An arginine in a glycine-rich loop is the most distinctive residue of this site on the Sema domain-containing protein of Ridgeia piscesae, here paired with a 79-residue minibinder. All complexes described are models, and every binding outcome is a prediction drawn from them, not a measurement.

Target sequence: MTLDETSSVIYVGARGHVYRLHADNITQYEKSPVLESAPGSVAICTPRREFVEEFHCRNHIRYIFEVSDVIEVCGTGAYKPRTFQLNKTDLSIIKSGGRTSGHVKCPYGPDHNSTAIFIETGNPSNASAIYSATFEDIPASEPVIYRPSVGDSPYLRSVKNDRYVFMSMSQLRL

Starting binder: GNGGYNLNLIIKPSKPPSERVKKLVELLVNDLLDLDYIDDDAVYSTMKDIARLYFEEGIDMEMEIDLDGKVYEMSLKVN

This is the structural model for those sequences.
């Protein structure tokens, strides 16, 4: 194996984009397409009279990880969290499987606490996984810890608070 | 097929909602159908958004979403 010099890369989420910076050549960078919030979420979030809240109605990028052959990104999505998968080569959005719900993965609002870590080893099936800790609701009152399914192992998700003993498909509260 | 979902939405409100709510419900359903993968949380999140719009107008409602044969139900009582 020949030793190749590989630039360290830094990912930055800014203004609805992902930027990739190269530590060895800081004048070169790649920029993703805009990572759009869903139109309905924007329409609910940005009423004409709530000018101050426009900042919260943007797509604030909350995590960026290189995962296998893609870059996984999660953002607040105008109070409806959304994930994106980007092509490692050019940061283009991968259309098949590239837009999924960010629920339980990153928070609804930019001021909500959250963390996410990428764990490459020690998971079932020797797979890598993103573990997230955030809130599963708009008021940020219901904390959740989540890992997606890996291989044949099911996803892990912390139990809701004690007031949710059982929820049927037919019954949800506001 | 992949990337295609059959969704049927039924809303039984106590009174008609505003045109604003009707248009927003259409956008919210379209947003749900635009996801590459729809899990239960995505459906319930959309139903909660719809219910909140009705709540803000003081309208009781029952709703059902049938997504490819799987049925989701929600009731809202404002008063």
């Amino acid at each position: 194996m020949t030793l190749d010099e590989t630039s360290s890369v830094i990912y930055v989420g800014a203004r609805g984009h992902v930027y990739r910076l190269h530590a060895d050549n800081i004048t070169q960078y790649e920029k993703s397409p805009v990572l759009e919030s869903a139109p309905g979420s924007v329409a609910i979030c940005t009423p004409r009279r709530e000018f101050v809240e426009e900042f919260h109605c943007r797509n604030h990028i909350r995590y960026i990880f290189e995962v296998s052959d893609v870059i996984e990104v999660c953002g607040t999505g105008a109070y409806k969290p959304r994930t994106f998968q980007l092509n490692k080569t050019d940061l283009s959005i991968i259309k098949s499987g590239g837009r999924t719900s960010g629920h339980v993965k990153c928070p609804y609002g930019p001021d909500h606490n959250s963390t996410a870590i990428f764990i490459e080893t020690g998971n079932p099936s020797n797979a890598s996984a993103i573990y997230s800790a955030t809130f599963e609701d708009i008021p940020a009152s219901e904390p959740v810890i989540y890992r997606p399914s890996v291989g044949d192992s099911p996803y892990l998700r912390s139990v809701k608070n004690d007031r949710y003993v059982f929820m049927s498909m037919s019954q949800l509260r506001l | 097929g992949n990337g295609g979902y059959n969704l049927n939405l039924i809303i039984k409100p106590s009174k008609p909602p505003s045109e604003r709510v009707k248009k927003l419900v259409e956008l919210l359903v379209n947003d749900l159908l635009d996801l590459d993968y729809i899990d239960d949380d995505a459906v319930y999140s959309t139903m909660k958004d719809i219910a909140r719009l009705y709540f803000e107008e003081g309208i009781d409602m029952e709703m059902e979403i049938d997504l490819d044969g799987k049925v989701y139900e929600m009731s809202l009582k404002v008063n």

Each step modifies the reference, the best design so far, which is retained unless a variant surpasses it.

Step 1 is D31→N + L76→R. Binder D31, in helix 1, touches target A38 and hydrogen-bonds to the backbone of target G40; L76, in strand 3, has no steady contact. The binder is predicted to bind far less avidly. No reliable pose emerges. Target G40 lies near the start of a helix, where a carboxylate plausibly suits exposed backbone NH groups better than an amide does.

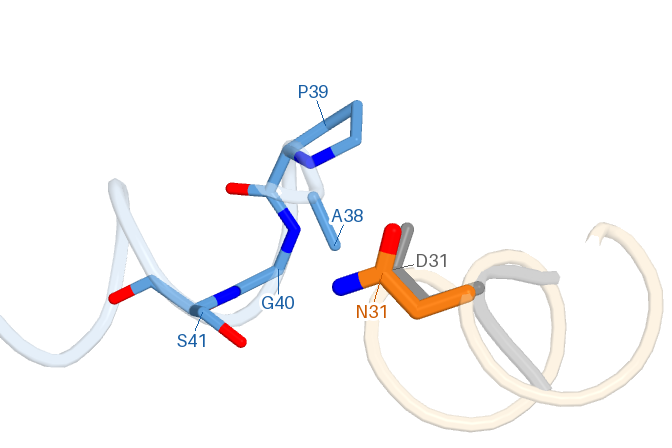
D31→N, overlaid on the earlier pose near target A38 to S41, with the old side chain gray, the new one orange and target residues blue. In every panel, a dashed line is a polar contact in that particular model; a bond that most other predictions lack is treated as absent in the text.

Step 2 is L35→F + D36→S, in the loop after helix 1. Binder L35 rests on target T100, and D36 hydrogen-bonds to the target backbone from G97 to R99. This variant is predicted to grip about the same. F35 spreads across target R99 to S101, while S36 keeps backbone bonds to target G97 and R99, suggesting that the aspartate's charge is dispensable.

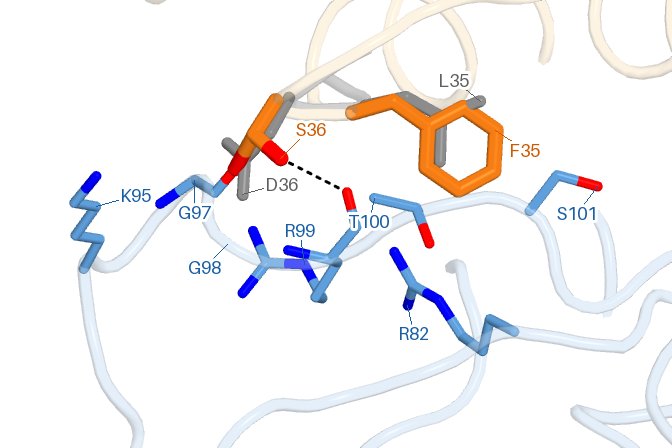
L35→F + D36→S beside target R82, K95 and G97 to S101.

Step 3 is D40→E + D49→E, both in helix 2. Binder D40 makes no steady contact; D49 touches target I44 and forms a salt bridge with target K80. Against the reference, predicted binding is worse. The pose is uncertain. Charge is conserved, so the extra length may misplace the bridge, although D40→E could also contribute.

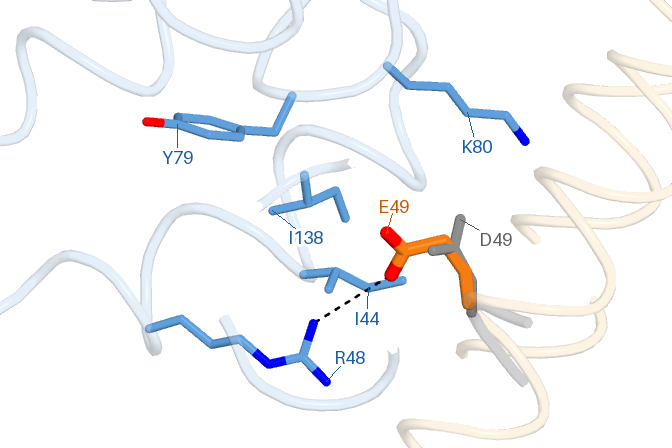
D49→E near target I44, R48 and K80.

Step 4 is L27→F + E73→L. Binder L27, in helix 1, lies against target G40, while E73, in strand 3, has no stable partner. The target is expected to be bound less well than by the reference. Yet F27 still meets target G40, and L73 packs against target Y164 and forms backbone bonds with target R163 and V165. These contacts do not explain the decline.

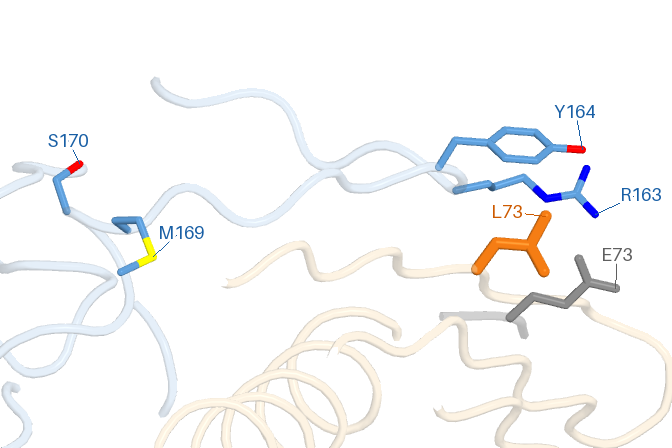
E73→L near target R163 and Y164.

Step 5 is D36→E + D41→V. Binder D36 holds the target's glycine-rich loop; D41, in helix 2, touches target H103 and pairs with target R157. The modelled grip loosens. No dependable pose is found. Valine cannot form the salt bridge, and glutamate may be too long for the close backbone approach.

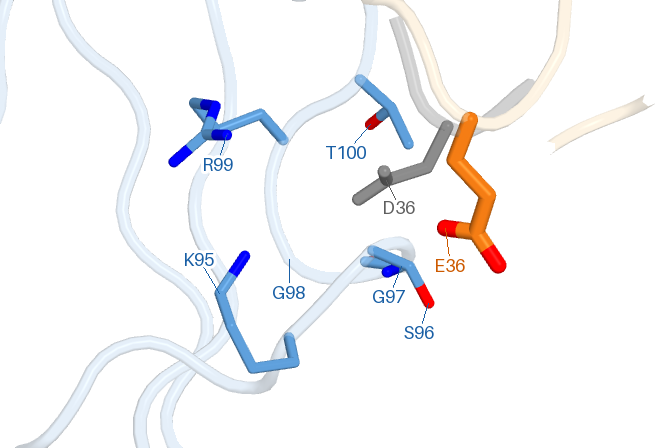
D36→E beside target K95 to T100.

Step 6 is D31→L + M74→S. Binder D31 bonds to the backbone of target G40, whereas M74, in strand 3, has no consistent contact. The binder is predicted to bind far less avidly. Its placement is unresolved. Leucine matches aspartate in shape but cannot accept a hydrogen bond, which may account for the loss.

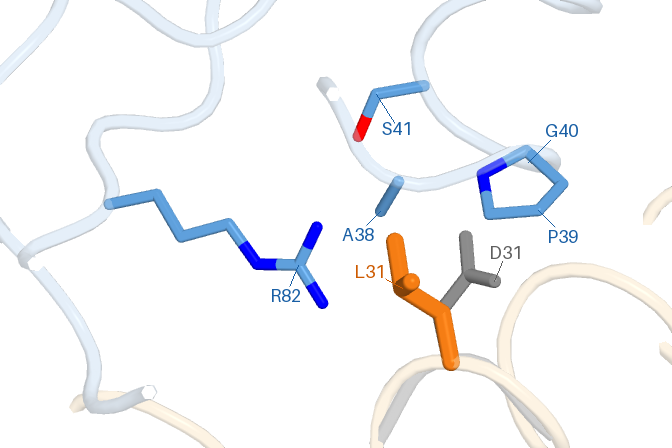
D31→L, overlaid on the earlier pose near target A38 to S41 and R82.

Step 7 is D41→E + E73→R. Binder D41 contacts target H103 and R157; E73 has no steady partner. This binder is computed to grip better and becomes the reference. The pose shifts, and E41 keeps the salt bridge while hydrogen-bonding to target H103 and reaching target V104. Binder D36, Y37 and S45 gain polar contacts with target R99, T100 and K80, respectively. R73 finds no steady contact, so the longer acid is the likelier cause, though it is not tested alone.

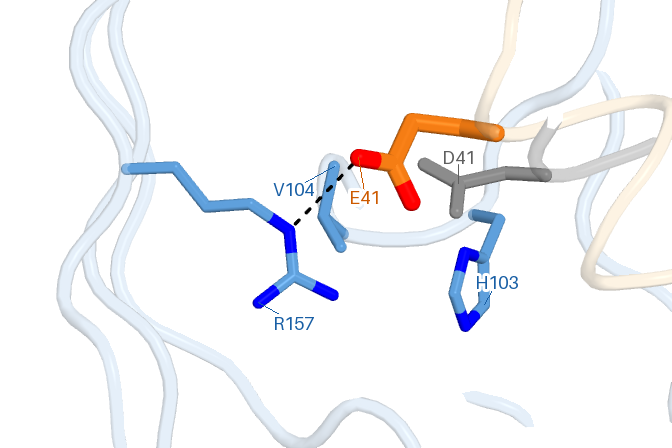
D41→E with target H103, V104 and R157.

Step 8 is D34→N + E56→W. Binder D34, in helix 1, now forms a salt bridge with target R99, while E56, in helix 2, lacks a steady contact. The predicted result is better than the reference, and both substitutions are kept. N34 gives up its contacts, but W56 packs against target R48 and L174, and binder Y44 reaches target N161. Burial of the broad indole ring probably outweighs the lost bridge.

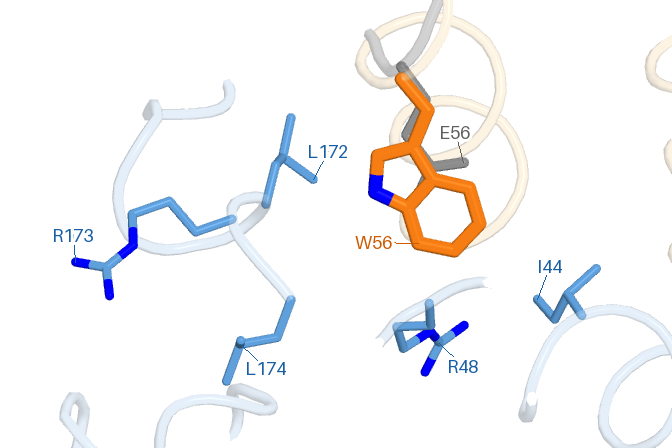
E56→W among target I44, R48 and L172 to L174.

Step 9 is L24→W + D31→F, both in helix 1. Binder L24 touches target I44, and D31 still bonds to target G40. The target is expected to be bound far worse than by the reference. No convincing pose forms. Both rings could crowd the target helix, and phenylalanine, like the earlier replacements of D31, removes the carboxylate.

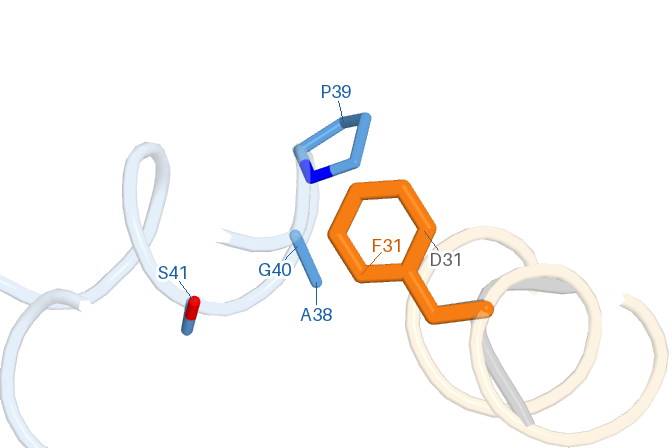
D31→F, overlaid on the earlier pose near target A38 to S41.

Step 10 is A42→Q + L76→F. Binder A42, in helix 2, grazes target S101; L76 now packs against target L172. The computed grip loosens greatly. Q42 presses on target S101, F76 has no steady contact, and binder L35 and D36 lose contacts with target T100 and R99. The added bulk may displace the binder at either position.

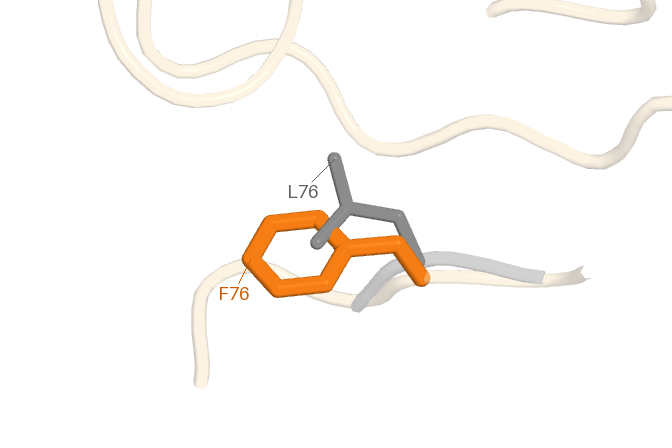
L76→F, with the old binder overlaid on the new pose and no target residue near enough to draw.

Step 11 is F55→L + M74→R. Binder F55, in helix 2, rests on target M169 and L172, and M74 now contacts target V165 and M167. The binder is expected to bind less avidly. Neither new residue holds a contact, the pose shifts, and binder Y44 leaves target N161. Leucine may be too short, and arginine too polar, for this hydrophobic surface.

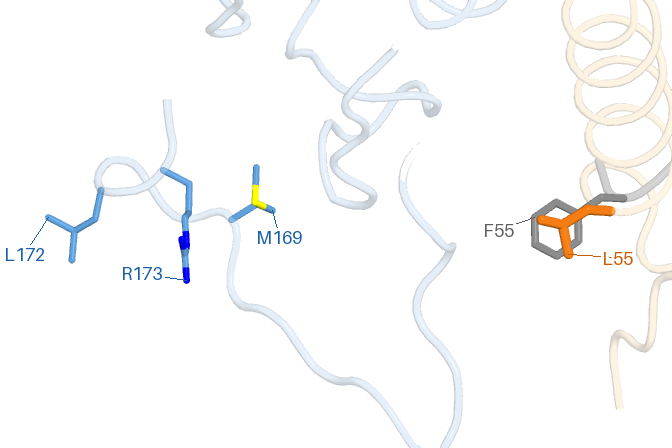
F55→L near target M169, L172 and R173.

Step 12 is D36→S + F55→M. Binder D36 has backbone bonds to target G98 and R99 and a salt bridge to the latter; F55 contacts target M169 and L172. This variant is predicted to grip better and becomes the reference. S36 loses the bridge but pairs backbone to backbone with target G98 and R99, and M55 keeps the phenylalanine's partners. Binder R52 and K77 gain bonds to the backbone of target L172 and M167, while the bridge from binder K48 to target E136 disappears. Methionine may combine the reach that leucine lacks with useful flexibility, but neither substitution is isolated.

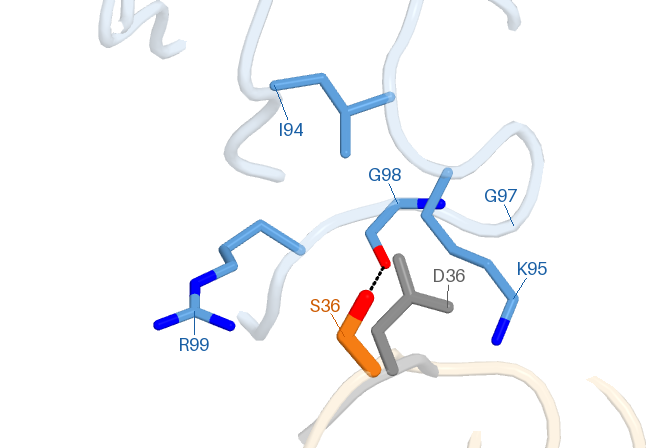
D36→S beside target G97, G98 and R99.

Step 13 is Y37→K + S75→V. Binder Y37, in the loop, packs against and hydrogen-bonds to target R99 and T100; S75, in strand 3, pairs with the backbone of target V165 and M167. Relative to the reference, predicted binding is far worse. V75 preserves the pairing and touches target Y164 and F166, but K37 only brushes the loop. Replacing a ring with a positive charge beside target R99 is the likelier cause.

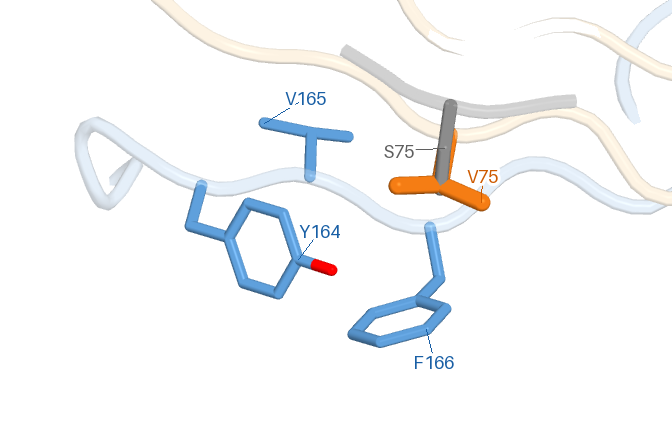
S75→V beside target Y164, V165 and F166.

Step 14 is L24→W + M74→E. Binder L24 now only skims target A43 and I44, while M74 packs against target Y164 and M167. The target is expected to be bound far less well than by the reference. W24 meets target I44, but the pose shifts, E74 has no steady contact, and binder L27 and L28 leave target P39 and G40. Tryptophan may wedge the helices apart, and glutamate is a poor match for methionine's nonpolar partners.

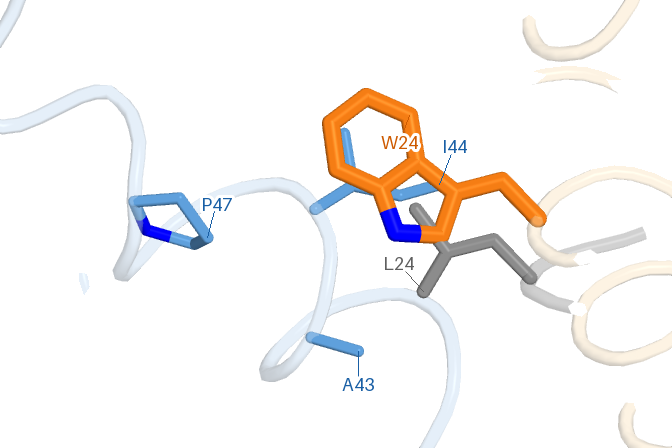
L24→W near target A43, I44 and P47.

Step 15 is Y37→D + V78→I. Binder Y37 lies on target R99 and T100, and V78, in the terminal loop, on target M169. The modelled grip loosens. Both new residues make only glancing contact, and binder S36 loses its backbone pairing with target G98. Since neither charge at position 37 preserves the contacts, the ring itself probably matters.

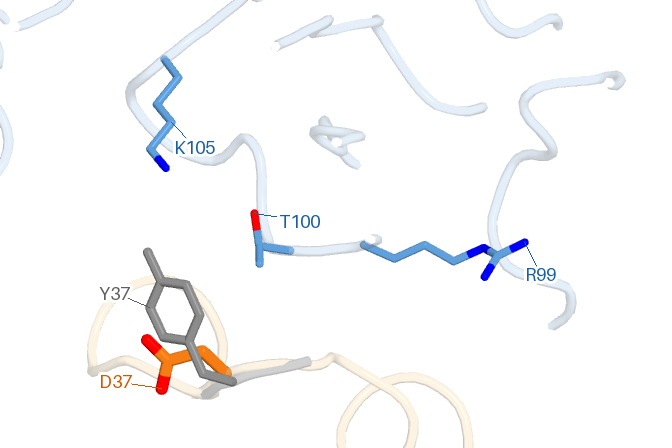
Y37→D near target R99, T100 and K105.

The best design overall comes from step 12 and carries D34→N + D36→S + D41→E + F55→M + E56→W + E73→R. It has a confidently modelled interface and is predicted to bind far better than the starting binder.

Final binder: GNGGYNLNLIIKPSKPPSERVKKLVELLVNDLLNLSYIDDEAVYSTMKDIARLYMWEGIDMEMEIDLDGKVYRMSLKVN

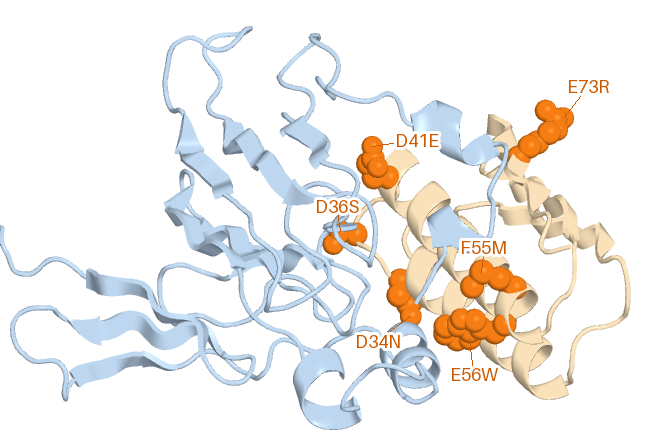
The final complex, with the target pale blue, the binder pale orange and the side chains that differ from the start as orange spheres.

The predictions favor a binder with well-placed acids: aspartate 31 at the backbone of target G40, glutamate 41 at target H103 and R157, and aspartate 49 at target K80. Along the target's glycine-rich loop, they favor backbone pairing through a small residue at 36 and an aromatic at 37; salt bridges to target R99 appear expendable. The target's hydrophobic surface suits methionine 55 at M169 and L172, tryptophan 56 at I44, R48 and L174, and methionine 74 at Y164 and M167, beside the backbone pairing of binder residues 75 and 77. Because all substitutions come in pairs, individual attributions remain tentative, but the models argue against replacing D31, lengthening the acids at 36 or 49, shortening 55 to leucine, placing charges at 37 or 74, and adding bulk at 24, 42 or 76.